# An antibody Fv against the helix and strands of a putative dehydratase

The most distinctive residue of this site is a strand glutamate, which the starting antibody both pairs with arginine and covers with an aromatic ring. It belongs to a putative pterin-4-alpha-carbinolamine dehydratase from an Actinomycetota bacterium. All structures and binding outcomes here come from prediction, and none from measurement.

Target sequence: MNRISDAAFLTWVANHPDWVREDETIFKTRRGDTFAAAMGFVTGIGVLADTADHHPDIDIRYRDVTVALTTHSEHALTTKDLELAAAIDALP

Starting Fv: VH: EVQLVESGGGLIQPGGSLRLSCAASGLTLINARISWVRQAPGKGLEWVSVIRFKGKTYYADSVKGRFTISRDNSKNTLYLQMNSLRAEDTAVYYCARLQDAFFSWGQGTLVTVSS VL: DIQMTQSPSSLSASVGDRVTITCQASQDIDSKLNWYQQKPGKAPKLLIYDASHLFTGVPSRFSGSGSGTDFTFTISSLQPEDIATYYCQQSKKYPFTFGQGTRLEIK

Predicted complex (target, then binder):
């Protein structure tokens, strides 16, 4: 687990356009076609998070799911954040 | 790939109003920090405004109080409402994706403010 | 606001020449400095971010260096397609500001 430099993040986000960084946290909001689809996305994130032993903050507003990733113990973004973000992008 | 397409430019008299649009594809605008940057004919680049992920907005002093940046997430479109237009607002207006650098730019739309 | 001053404002060079453009910030911006190329009639294009990192797809003849207030952009061997205006831009704090630009021409 390594801290991510600003330059490394800019390289990564060029290929992951639906993530945005604010301070040391990256965010993605995805709207499901239905509330049930939004909850399916949340469940998929939960499985990925447990597998990675790294857990995002998740905010659910009806069909809008906002995922926030940071490494609290490092007070920074780390490779765990970017790896989980990429895995979340692969969810159906 | 990220594509940004501006529209709504044209000729307007001083004191008039105009709304620019920036249609995005290849990214979801709610997940982006998107900015307007302008360039007067024969001059350099000037940052105008930005809207961030949580909707917080920032403006250059030269346009503050006259311009409003906004987005319609259902249309994946960014807007710049320009009121009380002045001759010095004449420029090509670009929308650009910002993550500490502007690495996706539209081709721009020309706004001309003259009598 | 952070003012960005580029030097020179214009220059002419021959194909194959090393070209150097400098950018000075009015206050410390760490490494938060980006360089753009703008060809006539086109939108700007990012070349270098965070002072020294080449953006994807940018030829290796382009490079950048510096930190704090003084930054340098270099083209190691000028090519005909490098005719453009080059801008530096700070991303340390709002309002994000650009240098006035450097117009590069081929002799």
């Amino acid at each position: 687990m390594n801290r991510i430099s600003d330059a490394a993040f800019l390289t990564w986000v060029a290929n992951h356009p639906d993530w945005v960084r604010e301070d040391e946290t990256i965010f993605k909001t995805r709207r499901g076609d239905t509330f049930a689809a939004a909850m399916g996305f949340v469940t998929g994130i939960g499985v990925l998070a447990d597998t990675a032993d790294h857990h995002p903050d998740i905010d659910i507003r009806y069909r809008d799911v906002t995922v926030a990733l940071t490494t609290h113990s490092e007070h920074a973004l780390t490779t765990k954040d970017l790896e989980l973000a990429a895995a979340i992008d692969a969810l159906p | 790939e990220v594509q940004l397409v501006e529209s709504g430019g044209g000729l307007i008299q001083p004191g008039g109003s105009l709304r620019l649009s920036c249609a995005a594809s290849g990214l979801t605008l709610i997940n982006a920090r998107i900015s307007w940057v302008r360039q007067a004919p024969g001059k350099g680049l000037e940052w105008v405004s930005v809207i961030r992920f949580k909707g917080k907005t920032y403006y250059a002093d030269s346009v503050k109080g006259r311009f409003t940046i906004s987005r319609d997430n259902s249309k994946n479109t960014l807007y710049l409402q320009m009121n009380s237009l002045r001759a010095e607002d004449t420029a090509v207006y670009y929308c650009a994706r910002l993550q500490d650098a502007f690495f996706s730019w539209g081709q721009g739309t020309l706004v001309t403010v003259s009598s | 606001d952070i003012q960005m001053t580029q030097s020179p404002s214009s220059l002419s060079a021959s194909v194959g020449d090393r070209v150097t453009i400098t950018c000075q910030a009015s206050q410390d911006i760490d490494s938060k400095l980006n360089w753009y190329q703008q060809k006539p009639g086109k939108a700007p294009k990012l070349l270098i971010y965070d002072a020294s990192h080449l953006f994807t797809g940018v030829p290796s003849r382009f490079s950048g260096s510096g930190s704090g207030t003084d930054f340098t952009f270099t083209i190691s061997s000028l090519q005909p397609e490098d005719i453009a205006t080059y801008y530096c831009q700070q991303s340390k704090k709002y309002p994000f500001t650009f240098g006035q630009g450097t117009r590069l021409e081929i002799k």

Binder residues carry H: or L: for the heavy or light chain, and target residues, such as that glutamate, Glu22, have no prefix. Numbering runs sequentially along each chain and follows no antibody scheme. Each variant is compared with the incumbent, the best design so far.

## The rim, from the strands to the helix

Variant H:N31R, H:R52G and L:Y49D shows essentially no change in predicted affinity, so the starting design stays. H:Arg31 gives up the asparagine's hydrogen bonds to the Asp18 and Thr29 backbone, H:Gly52 loses the Glu22 salt bridge, and L:Asp49 retains only Leu10 on the helix. H:Arg97 finds new backbone partners in Pro17 and Trp19, but the contacts hardly explain why so much loss is tolerated.

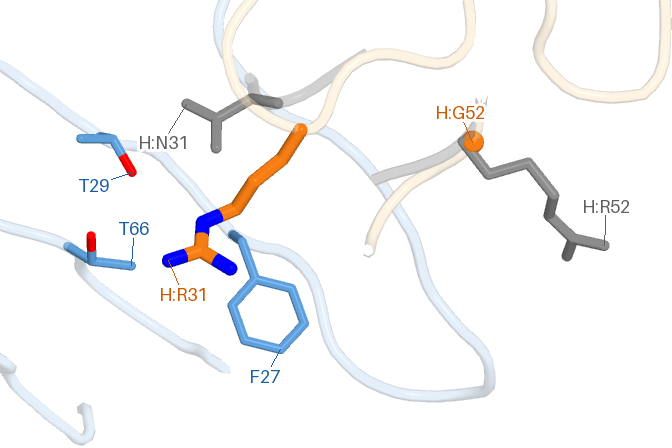
H:N31R and H:R52G with Phe27, Thr29 and Thr66, the old binder overlaid on the new pose, with old side chains gray, new ones orange and target residues blue. These views use one predicted model apiece and draw its polar contacts as dashes; the description keeps to bonds found in a majority of the models.

With H:L27F, L:K32H and L:F55L, the modelled grip on the target loosens. H:Phe27 rests against Pro17, which the leucine only grazes, while L:Leu55 loses a faint contact with Ala14. L:His32, probably uncharged, drops the lysine's salt bridge to Asp6, a plausible source of the loss.

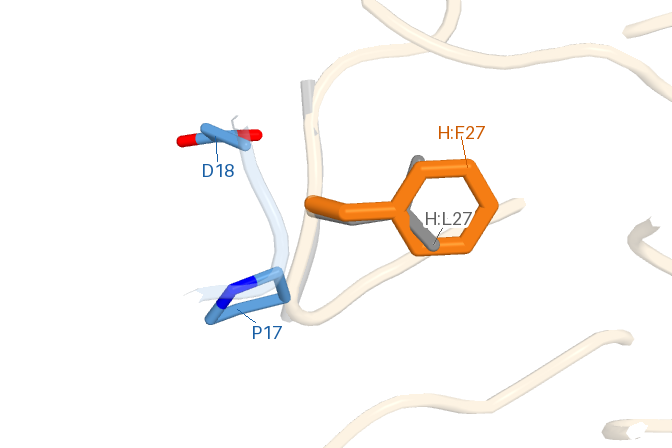
H:L27F beside Pro17 and Asp18.

Were the binder to take on L:H53M and L:F55I, the expected result would be a large loss of binding. In the incumbent, L:His53 lies against Ala7 and L:Phe55 brushes Ala14. The variant cannot be placed reliably on the target, so there are no new contacts to interpret.

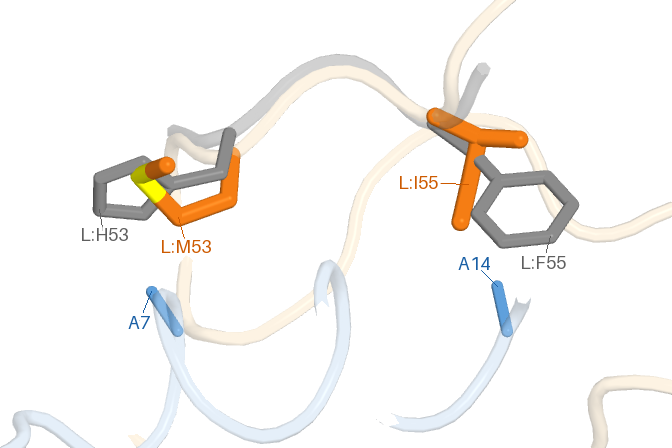
L:H53M and L:F55I with Ala7 and Ala14.

The calculations indicate that H:T28D, H:N31V and L:Y49W together strongly disfavor complex formation. Again no trustworthy arrangement emerges. Judging from the old contacts, aspartate brings a negative charge near Asp18, valine lacks the asparagine's amide for bonding to the target backbone, and tryptophan may not fit where tyrosine meets Ala7, Leu10 and Thr11.

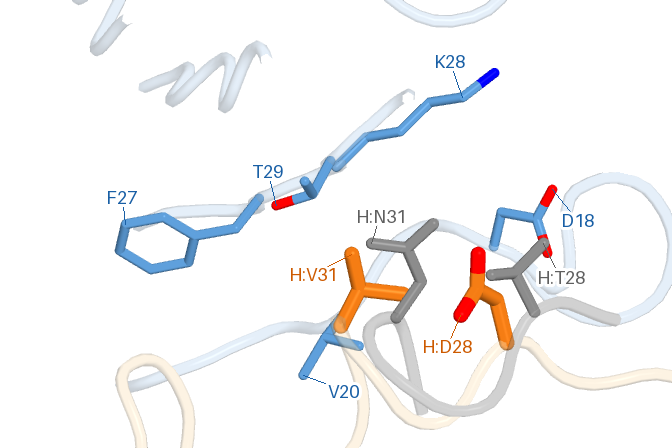
H:N31V and H:T28D with Asp18, Lys28 and Thr29.

## CDR-H3 and the patch under CDR-H2

Carrying H:T28Y, H:Q99F and L:D50F, the binder is predicted to attach less firmly. H:Gln99 spans helix and strand, touching Phe9, Leu10 and Val13 while hydrogen bonding to the Arg21 backbone; phenylalanine keeps only Val13. The backbone bond from position H:28 to Asp18 goes, as do the links from H:Arg33 to Arg21 and Glu22. L:Phe50 spreads over Asp6, Ala7 and Leu10, apparently without repaying those polar losses.

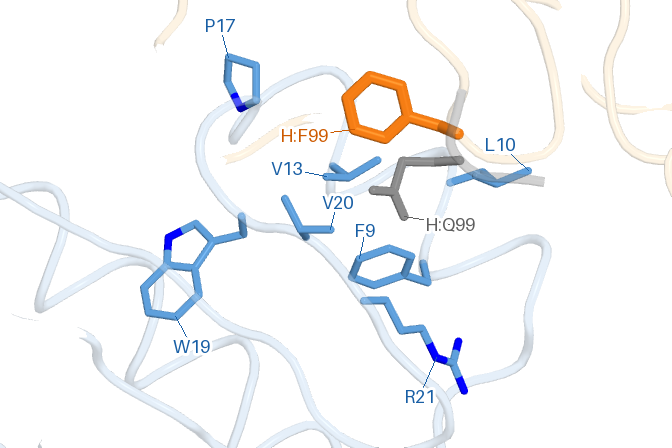
H:Q99F among Phe9, Leu10, Val13 and Arg21.

For predicted binding, the pair H:F53Y and H:Q99N is very harmful. The tyrosine leaves Thr66 but adds hydrogen bonds to Glu22 and Thr29. Asparagine, a methylene shorter than glutamine, holds only Phe9, so the broken link between helix and strand may outweigh those additions.

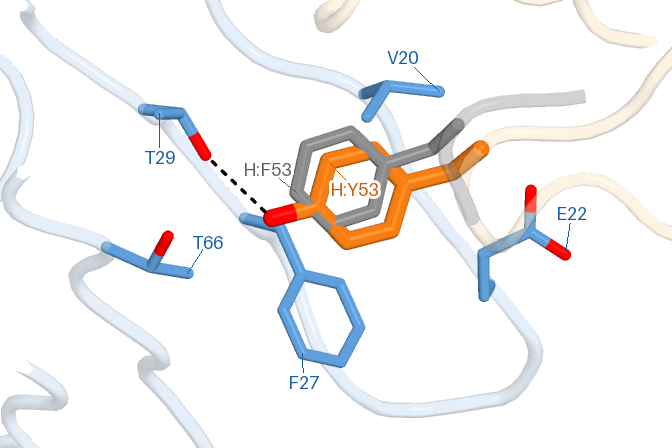
H:F53Y with Val20, Glu22, Phe27 and Thr29.

Variant H:F53M and L:Y49L gives a gain in computed affinity and becomes the incumbent. Both residues actually touch less: H:Met53 keeps Val20 and Phe27, and the framework residue L:Leu49 keeps Leu10 while shedding the tyrosine's hydrogen bonds. Nearby, L:Phe55 settles onto Ala14. Smaller aliphatic side chains may seat more comfortably on these nonpolar patches, though the contacts alone do not account for the gain.

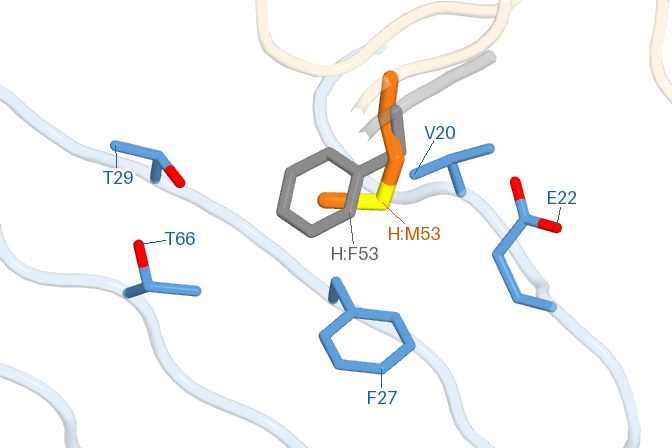
H:F53M with Val20, Glu22, Phe27 and Thr66.

## The outer loops and the light-chain framework

With H:K54L, H:K56R and L:K93D, the predicted grip loosens sharply. None of these positions holds the target steadily in either incumbent or variant, so any effect is presumably indirect, perhaps through loop shape or reduced positive charge opposite an acidic site. Elsewhere, H:Val2 leaves Pro17 and H:Gln99 leaves Val13.

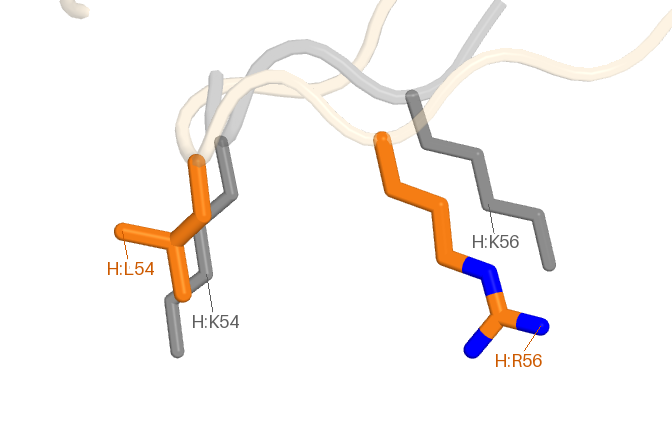
H:K54L and H:K56R, with no target residue near enough to draw.

Were the binder to adopt H:K56R and L:L49Y, a large loss of binding would be expected. H:Arg56 stays clear of the target. The restored tyrosine regains Ala7 but not its Thr11 hydrogen bond, and L:Phe55 comes off Ala14. This suggests that leucine suits the helix better, although the two replacements are not separated.

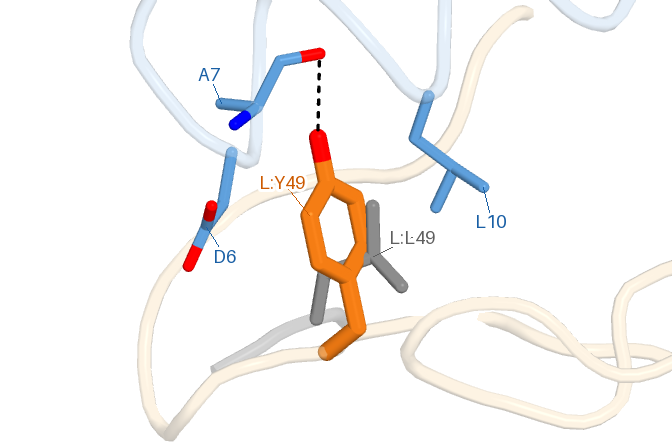
L:L49Y with Asp6, Ala7 and Leu10, the old binder overlaid on the new pose.

## Between Asp6 and Arg21

The calculations indicate that H:K56R, H:Q99D and H:D100V favor complex formation, and all three pass into the incumbent. H:Asp99 still lies against Phe9 and Leu10, but exchanges the glutamine's backbone bond to Arg21 for a salt bridge with that residue. H:Val100 moves from Leu10 to Asp6 and removes a carboxylate from that acidic neighborhood. In effect, the negative charge of CDR-H3 shifts by one position to where it has a partner, which plausibly explains the gain. H:Arg56 still touches nothing and has now accompanied both losses and a gain.

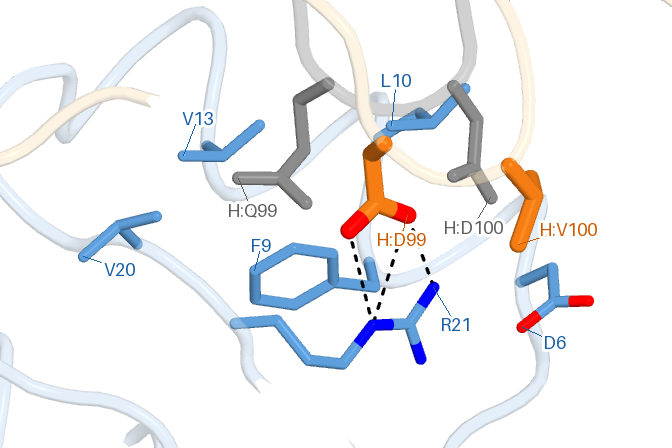
H:Q99D and H:D100V with Asp6, Phe9, Leu10 and Arg21.

## Thr29 and the center of the site

Carrying H:N31H and L:T56N, the binder is expected to attach far less firmly. H:Asn31 lies along Asp18 and Lys28 and bonds to the Thr29 backbone; histidine still bonds to Thr29 but turns toward Val20, Phe27 and Thr66. It may crowd H:Met53, which loses Val20. Across the interface, L:Asn56 fails to keep the threonine's hydrogen bond to Thr11.

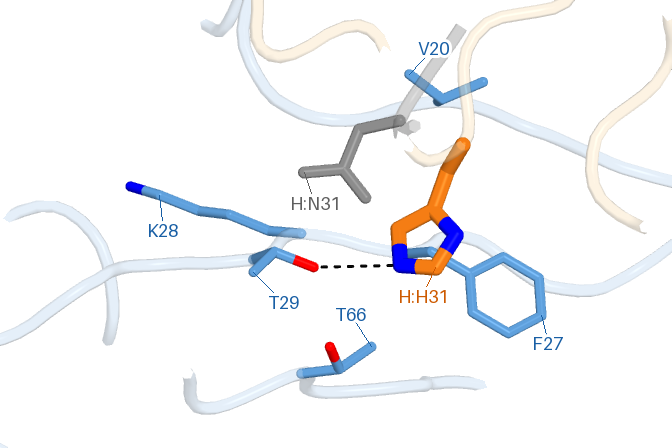
H:N31H with Val20, Phe27, Lys28 and Thr29, the old binder overlaid on the new pose.

For modelled binding, the combination of H:I30V, H:D99E and L:D50F is very damaging. Glutamate preserves the charge yet misses the Arg21 salt bridge, lying against Phe9 and Val13, which suggests that length matters too. The shorter H:Val30 no longer reaches Thr29, and L:Phe50 removes a like charge beside Asp6 but scarcely contacts it.

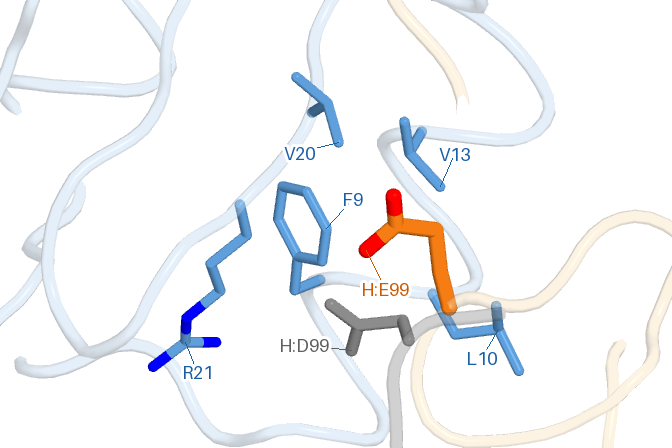
H:D99E among Phe9, Leu10, Val13 and Arg21.

Variant H:M53R, H:D99Q and L:L49Y shows a large loss in predicted affinity. H:Arg53 forms a salt bridge with Glu22, but H:Arg52 loses its own, so one arginine merely stands in for another. H:Gln99 trades the Arg21 salt bridge for a backbone bond. L:Tyr49 recovers its hydrogen bonds to Ala7 and Thr11 without rescuing the variant.

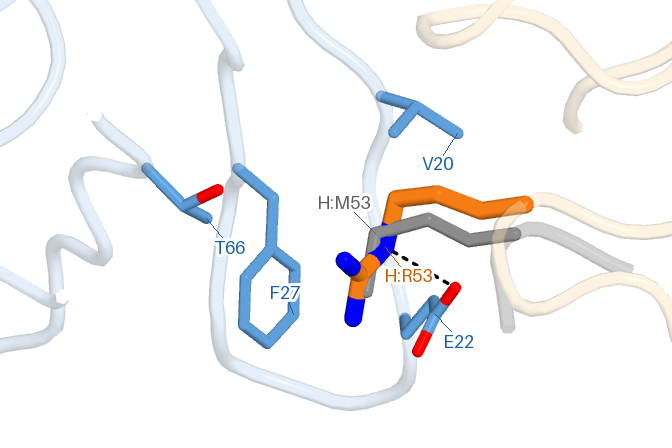
H:M53R with Val20, Glu22 and Phe27.

## Asp18, Glu22 and the helix face

With H:T28D, H:V100I and H:F103Y, the computed grip loosens. The CDR-H3 replacements look mild: isoleucine adds Leu10 to its Asp6 contact, and tyrosine covers Leu10 and Val13 as phenylalanine does. H:Asp28 keeps the backbone bond to Asp18 but sets one carboxylate near another, making repulsion the likeliest explanation.

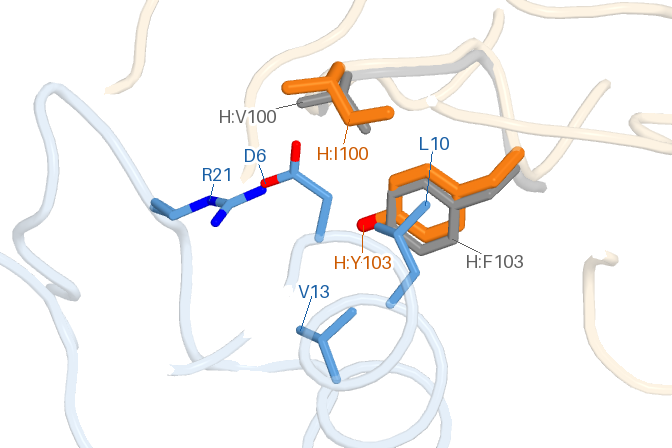
H:V100I and H:F103Y with Asp6, Leu10 and Val13.

Were the binder to take on H:T28M, H:R33K and H:Y58K, the predicted result would be improved binding, so this variant becomes the incumbent. H:Met28 retains the backbone bond to Asp18 and lays an uncharged side chain against it. H:Lys33 keeps the arginine's bond to the Arg21 backbone, adds contact with Val20, and makes a Glu22 salt bridge that the arginine lacks in the preceding incumbent. Lysine seems well matched to this strand, offering methylenes to the valine and an amine to the glutamate. H:Lys58 has no lasting contact, and the share of each replacement is unresolved.

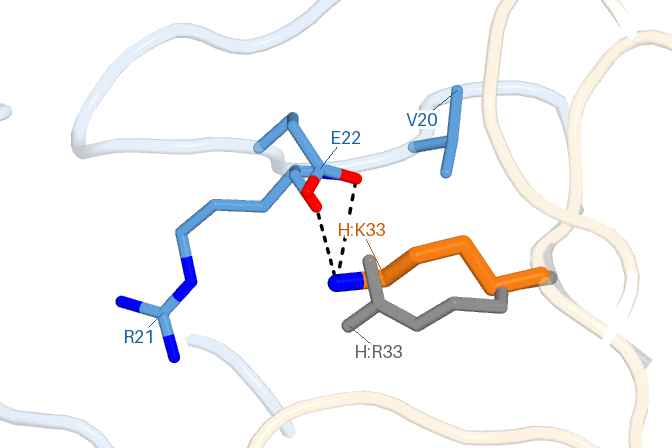
H:R33K with Val20, Arg21 and Glu22.

The calculations indicate that H:K33R, H:D99L and H:F103H strongly disfavor the complex. H:Arg33 still pairs with Glu22 but loses the Arg21 backbone. H:Leu99 cannot form a salt bridge and disengages altogether, while H:His103 leaves Val13 and only skims Leu10. The binder shifts and H:Met28 parts from Asp18, as might follow if CDR-H3 anchors the pose.

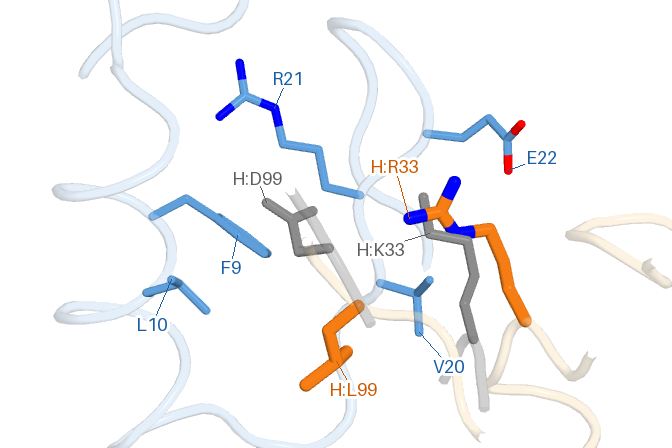
H:K33R and H:D99L with Phe9, Leu10, Arg21 and Glu22.

## The whole interface

The best design carries H:T28M, H:R33K, H:F53M, H:K56R, H:Y58K, H:Q99D, H:D100V and L:Y49L. It is predicted to bind far better than the start, and its interface is modelled with confidence.

Final Fv: VH: EVQLVESGGGLIQPGGSLRLSCAASGLMLINAKISWVRQAPGKGLEWVSVIRMKGRTKYADSVKGRFTISRDNSKNTLYLQMNSLRAEDTAVYYCARLDVAFFSWGQGTLVTVSS VL: DIQMTQSPSSLSASVGDRVTITCQASQDIDSKLNWYQQKPGKAPKLLILDASHLFTGVPSRFSGSGSGTDFTFTISSLQPEDIATYYCQQSKKYPFTFGQGTRLEIK

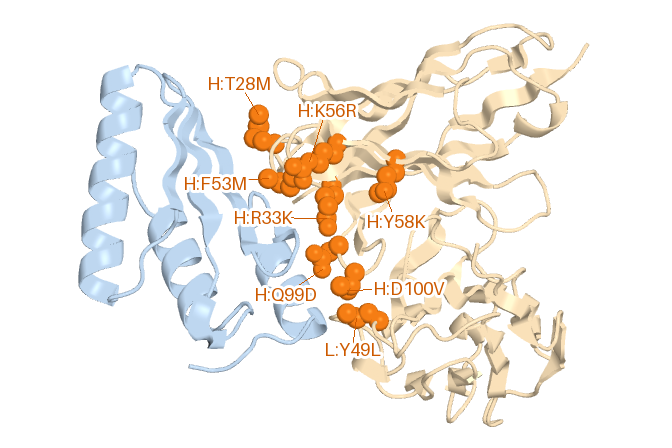
The final complex, with the target pale blue, the binder pale orange and side chains that differ from the start as orange spheres.

Because replacements always come in groups, the preferences at single positions are inferences. At the center, the predictions favor complementary charges of the appropriate length: aspartate at H:99 for Arg21, and lysine at H:33 for Glu22. H:Arg52 also pairs with Glu22, though one variant tolerates its removal. H:Asn31 and H:Arg97 supply hydrogen bonds to the target backbone.

Around that polar center, the predictions favor nonpolar side chains: methionine at H:53 over Val20 and Phe27, methionine at H:28 beside Asp18, and valine at H:100, phenylalanine at H:103 and leucine at L:49 along the helix.

They argue against an acid at H:28, a longer or uncharged substitute for H:Asp99, valine or histidine at H:31, tyrosine or arginine at H:53, and aromatic rings at L:49 or L:50. Extra hydrogen bonds at the rim are a poor guide on this surface, where the favored designs combine well-placed charges on the strand with modest hydrophobic side chains on either side.